Reading an antibody interface through its substitutions

The surface this antibody covers is mostly helical, running along the end of the target's sequence, where exposed hydrophobic side chains sit among glycines and glutamates. It belongs to an effector-associated domain-containing protein from Pseudomonadota, and the sequence shown may be just one domain. Every structure and binding effect described here comes from prediction, not from measurement.

Target sequence: MNGASDFAQRSSEVRHLVATADLPSAIRKTMDLVRDFSGREHLDEVTVVSMTFCEIECGRRRDELNFEAAMQEKKKIARQLLGLVGEVEIHLVEVGHA

Starting antibody Fv: VH: QVQLVQSGAEVKKPGSSVKVSCKASGGSFKKHSISWVRQAPGQGLEWMGGIVPRLDAANYAQKFQGRVTITADESTSTAYMELSSLRSEDTAVYYCARLNREFDEDTGRYKLGLDIWGQGTTVTVSS VL: QSALTQPASVSASPGQSITISCTGTSSEIGENNFISWYQQHPGKAPKLLIFDVSKRPSGVSHRFSGSKSGNTASLTISGLQAEDEADYYCSSAVPGTGIVFGTGTKVTVL

Predicted complex (target, then binder):
């Protein structure tokens, strides 16, 4: 299997999940993508993103975050996930493999 | 305003090696990478490879694997390309170029392009 | 690693528009948005005109535009001027491989 083709399909899937606001799935797919193609340094970053998302959901359920504040925090998470996908893309251009 | 300044022209015999330097002036490499691109007389651009200086990680085009070595010295903001076992077909202008990596928040994608080029180094291989 | 395919030459009169095609594989073009265009005048280093399929760096004329459809990227030069006479190269930065250039197109202003 061509690693470049597998990466392209999986990165496109993450971008789609972000675009449709399915952040739990986007986070998991990004975690898998980083694990498979980049290394442990970025895995810690996506793990922190996952923790932050859980804190937002917990705060929303407790009425500690209003809807607009929660949406702003989720937009930050979306940008972080897109940034991580982009960093893996560039890594694979620059170094040629995982 | 970063500029890439390359070493001067070289005349080489077949079978020898050449090492071309590329110094960033007015800045440093930062997180960007440096590519090497050559152009034989009357021919198109051909990517040879590149290096991420921060990671000391190089990637080579398959055609040049085994003959080219790309290195960098972050302390002097200088990248190097060494091509061995020279042949007459290696007569070309050799460019270094910065591969810019900027994140575009509007699209969620990195901007990726060779945005700064050195002046070129002419290498002539003749007997 | 074949070069991306471009026409060898294109010509037109001042004020006209031209389009330069750049064809590759799905991994090079169709599924990849790291597509750039470069202008090169004789004896000079290439200059970045377009990145990310269609984006212009600061200082590049709005007469240059980029697009893609399927496995073909296109550069359009509108309002052709004498200084546009140059060689033009497309490029794709391909995750897992590296950078690939097109074969180049000589633009002649008649």
């Amino acid at each position: 299997m061509n690693g470049a083709s597998d990466f392209a399909q999986r990165s496109s899937e993450v971008r789609h999940l972000v675009a449709t606001a399915d952040l739990p799935s986007a986070i998991r797919k990004t975690m898998d993508l980083v694990r498979d193609f980049s290394g442990r340094e970025h895995l810690d970053e996506v793990t922190v993103v996952s923790m932050t998302f859980c804190e937002i959901e917990c705060g929303r359920r407790r009425d500690e975050l209003n809807f607009e504040a929660a949406m702003q925090e989720k937009k930050k998470i979306a940008r972080q996930l897109l940034g991580l996908v982009g960093e893996v893309e560039i890594h694979l251009v620059e170094v040629g493999h995982a | 305003q970063v500029q890439l300044v390359q070493s001067g022209a070289e005349v080489k015999k077949p079978g020898s090696s050449v090492k071309v330097s590329c110094k960033a002036s007015g800045g440093s490499f930062k997180k960007h990478s440096i590519s090497w691109v050559r152009q034989a007389p009357g021919q198109g651009l051909e990517w040879m490879g590149g290096i991420v200086p921060r990671l000391d990680a190089a990637n080579y085009a398959q055609k040049f694997q085994g003959r080219v070595t790309i290195t960098a010295d972050e302390s002097t903001s200088t990248a190097y390309m060494e091509l061995s076992s020279l042949r007459s077909e290696d007569t070309a202008v050799y460019y270094c170029a910065r591969l810019n990596r900027e994140f575009d928040e509007d699209t969620g994608r990195y901007k990726l392009g060779l945005d700064i080029w050195g002046q070129g180094t002419t290498v002539t291989v003749s007997s | 690693q074949s070069a991306l395919t471009q026409p060898a030459s294109v010509s037109a009169s001042p004020g006209q528009s031209i389009t330069i095609s750049c064809t590759g594989t799905s991994s090079e073009i169709g599924e990849n948005n790291f597509i750039s265009w470069y202008q090169q005048h004789p004896g000079k280093a290439p200059k970045l005109l377009i990145f990310d399929v269609s984006k212009r760096p600061s200082g590049v004329s709005h007469r240059f535009s980029g697009s893609k459809s399927g496995n073909t990227a296109s550069l359009t030069i509108s309002g052709l001027q004498a200084e546009d006479e140059a060689d033009y190269y497309c490029s794709s930065a391909v995750p897992g491989t590296g950078i690939v250039f097109g074969t180049g197109t000589k633009v002649t202003v008649l």

Antibody residues carry HC for the heavy chain or LC for the light chain, and unprefixed residues belong to the target. Numbering is sequential along each chain. Each step is compared with the parent, the best design so far, and substitutions are carried forward only where stated.

HC Phe103, in CDR-H3, rests against Gly83. What does an added hydroxyl do, changing HC phenylalanine 103 to tyrosine? It is predicted to be neutral, and the parent stays. Tyrosine makes the same contact, suggesting that the shared ring is sufficient.

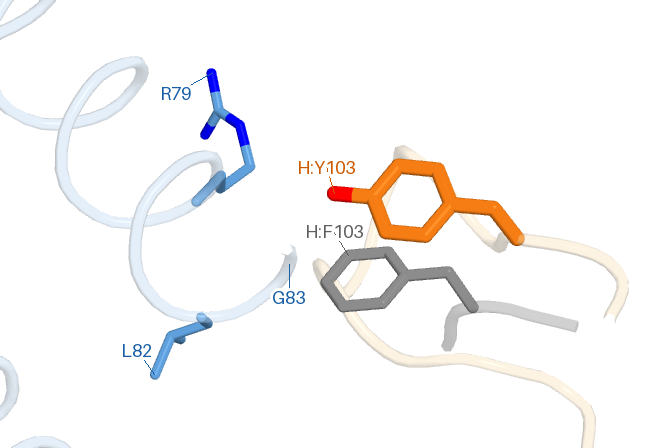
HC phenylalanine 103 (gray) to tyrosine (orange), with target Arg79, Leu82 and Gly83 in blue. Throughout, dashed lines are the polar contacts of just the one model drawn; the text goes by what most predictions agree on, which may be fewer bonds.

HC Asn59 hydrogen-bonds to the Val93 backbone and touches Glu94 and Val95, while HC Leu99 and LC Val94 only graze Val93 and its neighbours. What follows from HC asparagine 59 to glycine, HC leucine 99 to tyrosine and LC valine 94 to tryptophan? Predicted binding is far weaker, with no reliable placement of the antibody. A lost hydrogen bond and added bulk could both contribute.

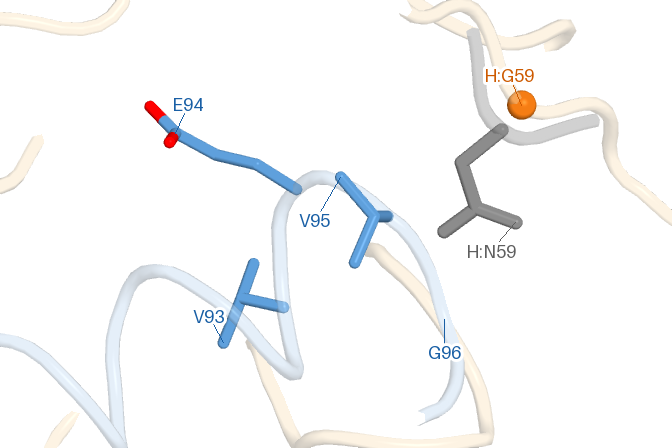
HC asparagine 59 to glycine, overlaid on the parent's pose beside Val93, Glu94 and Val95.

HC Lys30 has no persistent target contact. Does changing HC lysine 30 to serine matter? Predicted binding is essentially unchanged. Serine also stays clear of the target, which probably explains the tolerance, although HC Tyr110 loses its contact with Gly83.

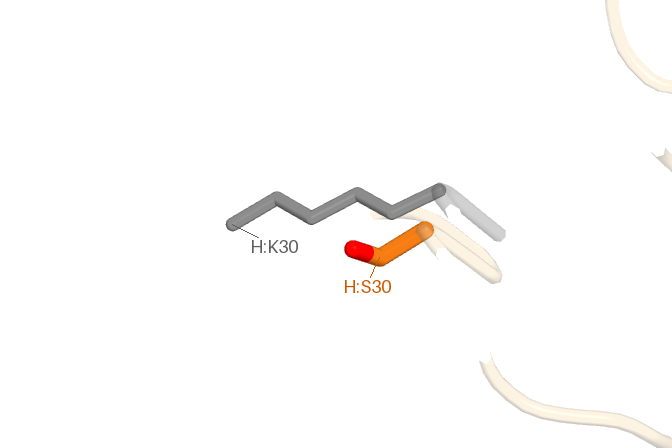
HC lysine 30 to serine, with no target residue close enough to draw.

HC Arg101 lies against Ile90 and forms a salt bridge with Glu94, and LC Pro95 touches Phe7, Leu92 and Val93. How do HC arginine 101 to tyrosine and LC proline 95 to aspartate fare? The pair underperforms badly in silico and yields no dependable complex. Removing a charge pair while placing a carboxylate against hydrophobic residues is a plausible cause.

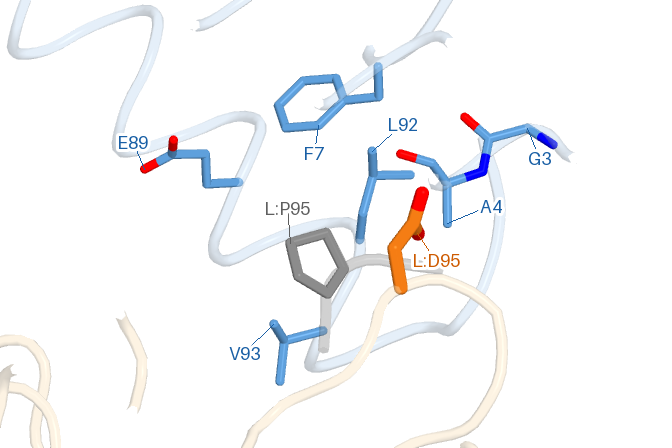
LC proline 95 to aspartate, overlaid on the parent's pose near Phe7, Leu92 and Val93.

HC Gly108 just brushes Leu82, LC Glu28 has no lasting contact, and LC Val94 skims Leu92 and Val93. What about HC glycine 108 to leucine, LC glutamate 28 to aspartate and LC valine 94 to lysine? The modelled interface improves, and all three enter the parent. HC Leu108 settles against Arg79 and Leu82 and makes a backbone hydrogen bond to Arg15, while HC Glu105 gains a salt bridge with Arg79. These gains seem to outweigh some lost packing elsewhere, though no substitution can be credited alone.

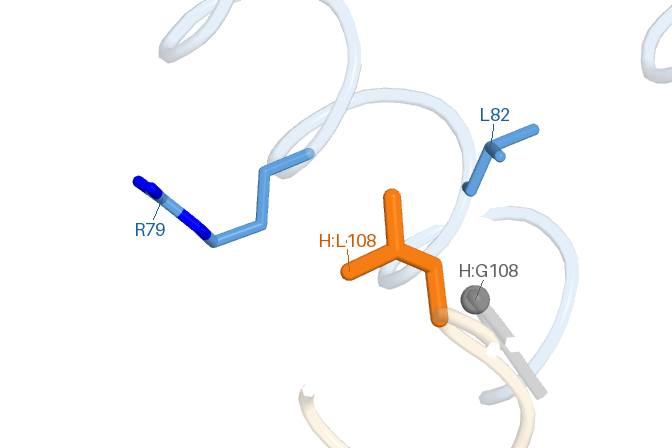
HC glycine 108 to leucine, beside Arg79 and Leu82.

HC Arg109 lies against Arg15 despite their like charges, and HC Leu55 scarcely reaches His91. What happens with HC arginine 109 to leucine and HC leucine 55 to serine? Together they are predicted to impair binding severely, leaving the antibody's position uncertain. Removing an apparent repulsion guarantees nothing, and the contacts do not explain this loss.

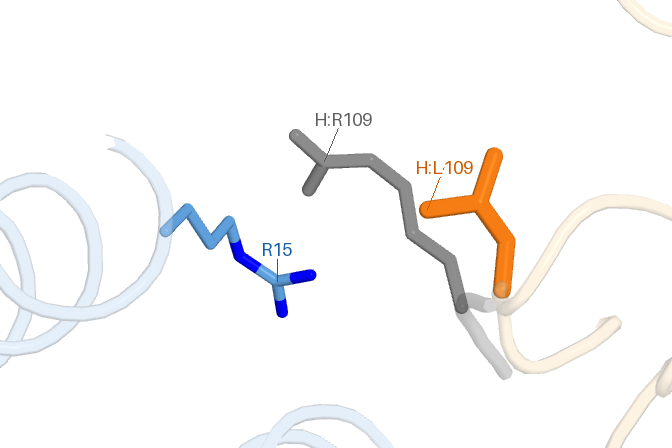
HC arginine 109 to leucine, beside Arg15.

LC Gly96, in CDR-L3, shares a backbone-to-backbone hydrogen bond with Leu92. What comes of changing LC glycine 96 to phenylalanine? This variant outperforms the parent in silico and replaces it. The hydrogen bond survives, and the ring meets Gly3, Ala4, Phe7, Phe37, Leu92 and His97. It probably fills a largely nonpolar hollow that glycine leaves empty, outweighing losses such as the bond from HC Leu108 to Arg15.

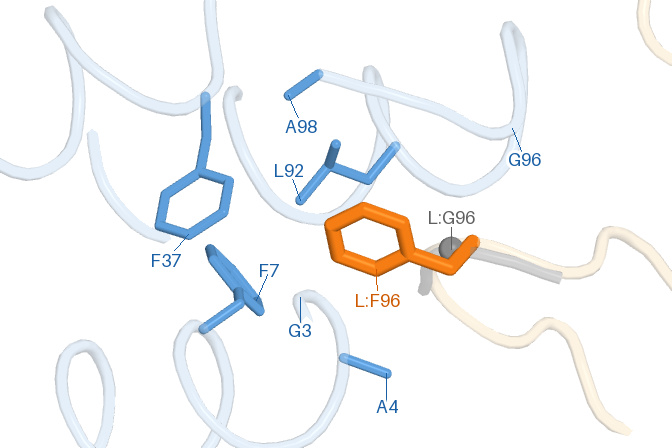
LC glycine 96 to phenylalanine, among Gly3, Ala4, Phe7, Phe37 and Leu92.

LC Lys94 makes only glancing contact with Leu92 and Val93. How does the interface respond to LC lysine 94 to leucine? Predicted binding is weaker. Leucine touches the same residues just as lightly, so the contacts offer no reason.

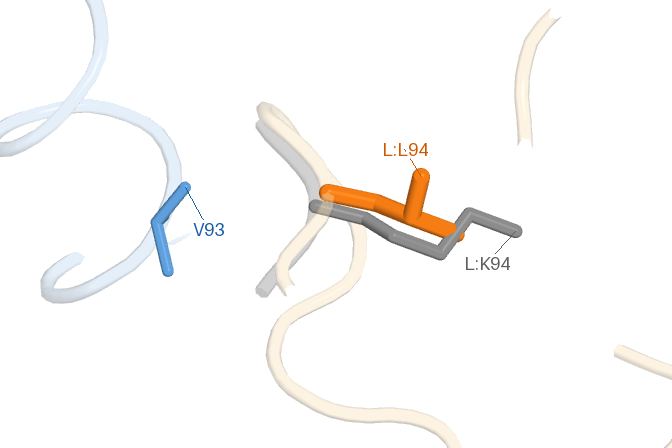
LC lysine 94 to leucine, near Val93.

HC Ser33 hydrogen-bonds to Glu94, HC Leu99 grazes that glutamate, and LC Phe96 occupies the hollow. What if we combine HC serine 33 to glycine, HC leucine 99 to tryptophan and LC phenylalanine 96 to leucine? The modelled interface deteriorates sharply. HC Trp99 reaches Val93 and Glu94, and LC Leu96 keeps much of the ring's packing, though not with Phe7. However, the hydrogen bonds from HC Ser33 to Glu94 and HC Asn59 to Val93 disappear, and the new packing apparently cannot compensate.

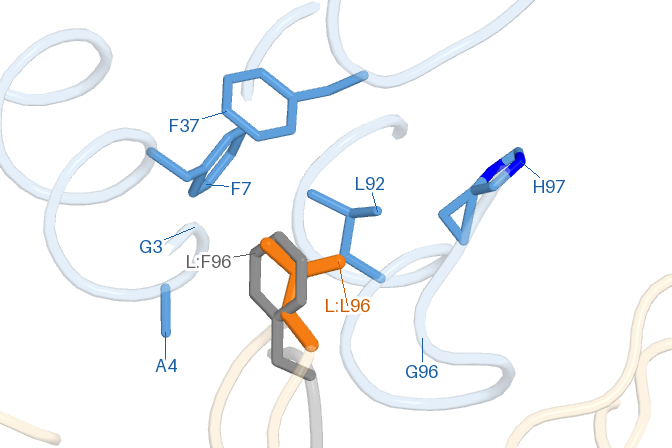
LC phenylalanine 96 to leucine, among Ala4, Phe7, Phe37, Leu92 and His97.

With HC Arg109 against Arg15 and LC Phe96 in its hollow, what do HC arginine 109 to tryptophan and LC phenylalanine 96 to glutamine do? They are predicted to be strongly deleterious. The tryptophan finds no stable partner. The glutamine hydrogen-bonds to the backbone of Ala4 and keeps the bond with Leu92, but gives up the ring's nonpolar packing. Either loss could account for the result.

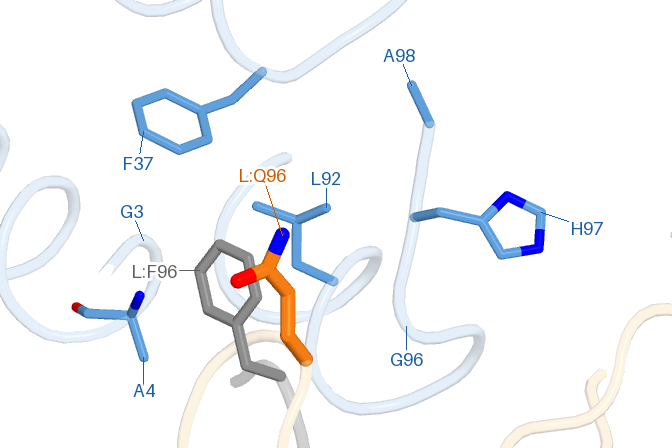
LC phenylalanine 96 to glutamine, near Ala4, Phe37, Leu92 and His97.

HC Val52 sits against Glu94, and LC Gly98 lightly touches Val93. How do HC valine 52 to histidine and LC glycine 98 to tryptophan compare? They underperform by a wide margin in silico. Histidine still meets Glu94, but tryptophan has no consistent contact, and packing elsewhere against Arg79, Gly83 and Val93 is lost. The larger side chains may shift the loops.

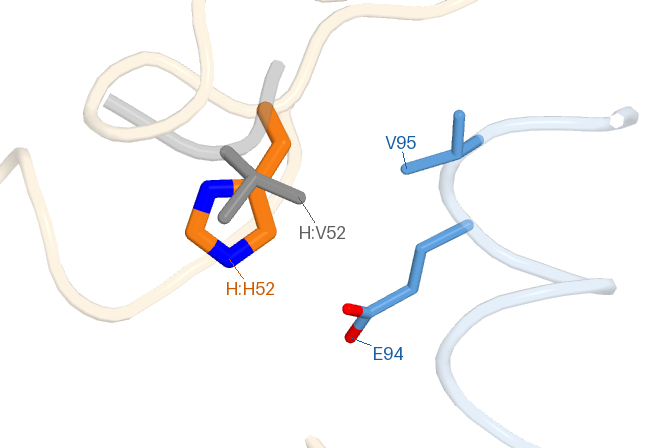
HC valine 52 to histidine, beside Glu94 and Val95.

LC Ala93 presses its methyl group against Val93. What is the effect of LC alanine 93 to tryptophan? Predicted binding is much weaker. The indole hardly touches Val93, and although HC Leu99 gains contact with Glu94, HC Phe103 loses Arg79 and HC Tyr110 loses Gly83. The site probably lacks room for so large a ring.

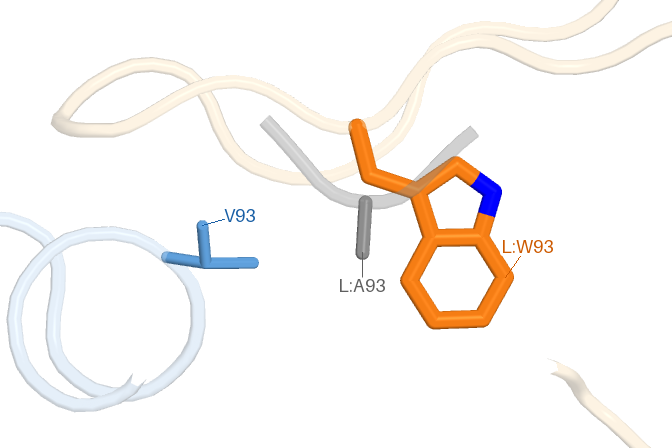
LC alanine 93 to tryptophan, beside Val93.

HC Tyr110 lies across Gly83, Gly86, Glu87 and Ile90 and hydrogen-bonds to Glu87. Where does HC tyrosine 110 to valine lead? It is predicted to impair binding. Valine retains only Ile90. Glycines leave a flat patch on a helix, which a broad ring likely covers better than a short, branched side chain.

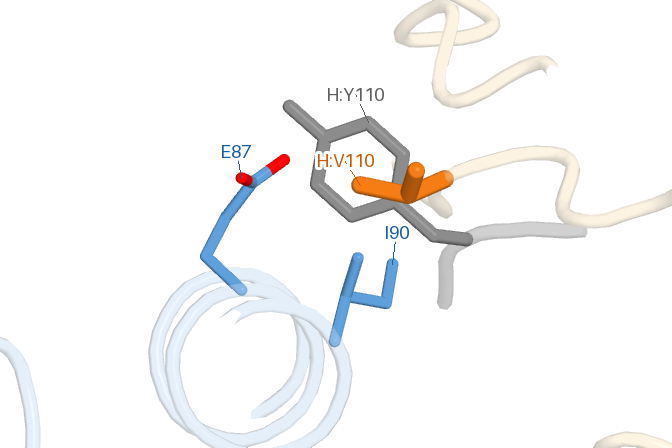
HC tyrosine 110 to valine near Glu87 and Ile90, with the parent overlaid on the variant's pose.

HC Tyr110 still covers that patch, HC Leu55 has no regular partner, and LC Gly98 skims Val93. What of HC tyrosine 110 to methionine, HC leucine 55 to glutamine and LC glycine 98 to lysine? The combination is predicted to be highly deleterious, and no trustworthy binding arrangement emerges. Losing the ring may again contribute, but its share cannot be separated.

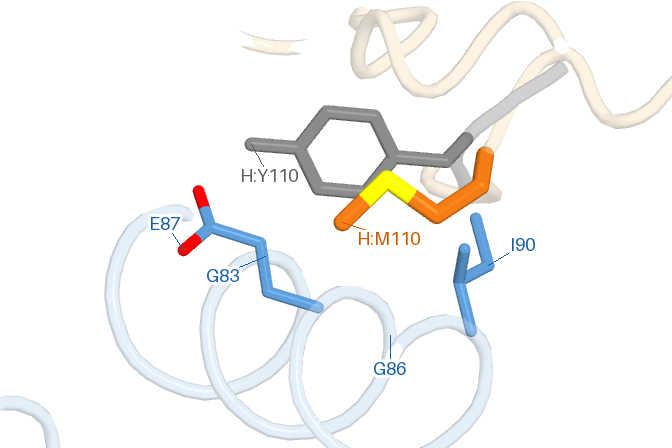
HC tyrosine 110 to methionine, beside Gly83, Gly86, Glu87 and Ile90.

HC Gly113 makes no sustained contact, and LC Lys94 brushes Leu92 and Val93. What results from HC glycine 113 to tyrosine and LC lysine 94 to valine? Predicted binding is stronger, and the parent takes both, restoring the starting valine. Neither new side chain engages the target much, yet HC Leu108 regains its bond to Arg15, HC Leu112 returns to Val93, and LC Glu31 hydrogen-bonds to Ser5, while some LC packing against Phe7 and Ile90 is lost. The benefit may be indirect, through loop positioning.

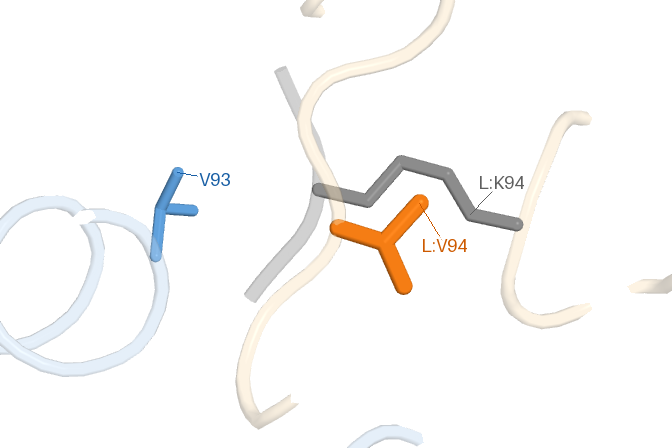
LC lysine 94 to valine, near Val93.

HC Arg101 touches Ile90 and pairs with Glu94, while LC Phe34 rests on Glu89 and Val93. How do HC arginine 101 to tryptophan and LC phenylalanine 34 to tryptophan perform? The modelled interface deteriorates. Both indoles lie against the helix, but the salt bridge is gone, as are the hydrogen bonds from HC Leu108 to Arg15 and LC Glu31 to Ser5. Extra aromatic surface seems a poor exchange for these polar links.

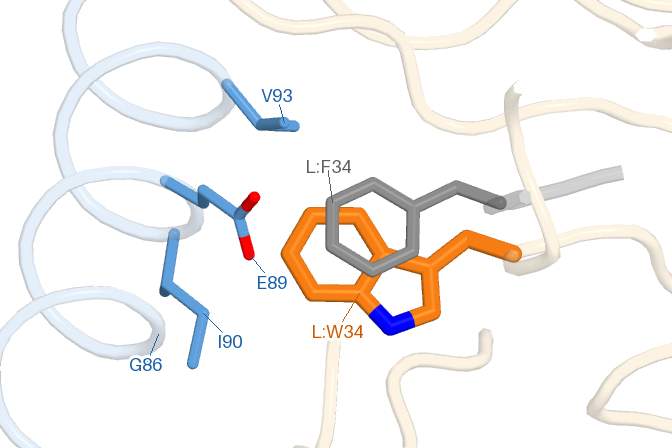
LC phenylalanine 34 to tryptophan, beside Gly86, Glu89, Ile90 and Val93.

HC Ala57 only just reaches Val95, as LC Gly98 does Val93. What should we expect from HC alanine 57 to valine and LC glycine 98 to threonine? The pair underperforms in silico. Valine now packs against Val95 and threonine hydrogen-bonds to the Val93 backbone, but HC Asn59 loses its own bond there and LC Ala93 loses its packing. The new contacts may be displacing more useful ones.

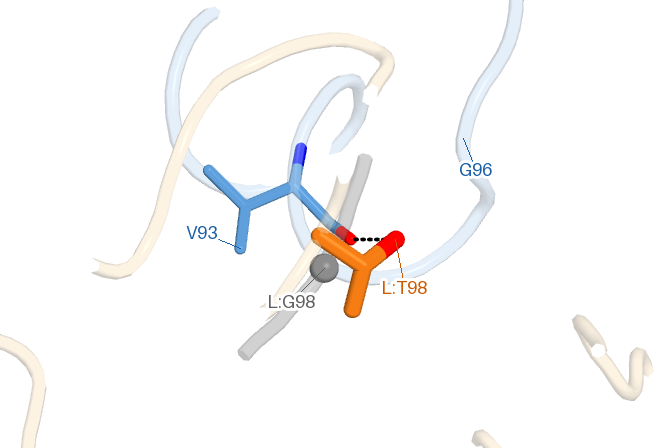
LC glycine 98 to threonine, near target Val93 and Gly96.

The best design overall carries HC glycine 108 to leucine, HC glycine 113 to tyrosine, LC glutamate 28 to aspartate and LC glycine 96 to phenylalanine. It far outperforms the start in silico, and its interface is predicted with confidence.

Final antibody Fv: VH: QVQLVQSGAEVKKPGSSVKVSCKASGGSFKKHSISWVRQAPGQGLEWMGGIVPRLDAANYAQKFQGRVTITADESTSTAYMELSSLRSEDTAVYYCARLNREFDEDTLRYKLYLDIWGQGTTVTVSS VL: QSALTQPASVSASPGQSITISCTGTSSDIGENNFISWYQQHPGKAPKLLIFDVSKRPSGVSHRFSGSKSGNTASLTISGLQAEDEADYYCSSAVPFTGIVFGTGTKVTVL

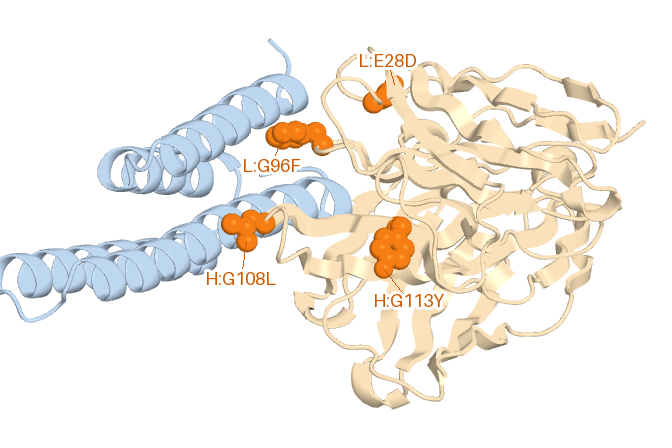
The whole final complex, with the target pale blue, the antibody pale orange and side chains that differ from the start as orange spheres.

What, then, does this target want? The predictions favor nonpolar cover for Ile90, Leu92 and Val93, supplied by HC Leu112, LC Phe34, LC Pro95 and a small LC Ala93. They favor aromatic rings at LC Phe96, in the hollow by Ala4 and Phe37, and at HC Tyr110, over the helix's glycines. Single substitutions support both rings and the alanine.

Evidence from combined substitutions is less direct, but it favors keeping polar partners: HC Ser33 and HC Arg101 for Glu94, and HC Asn59 for the Val93 backbone. Near Arg79, the preferred designs pair a hydrophobic HC Leu108 with an acidic HC Glu105, and they retain HC Arg109 despite its like-charged neighbour. The predictions argue against crowding Val93 with large rings, shrinking the aromatic anchors, or trading established hydrogen bonds and salt bridges for more packing.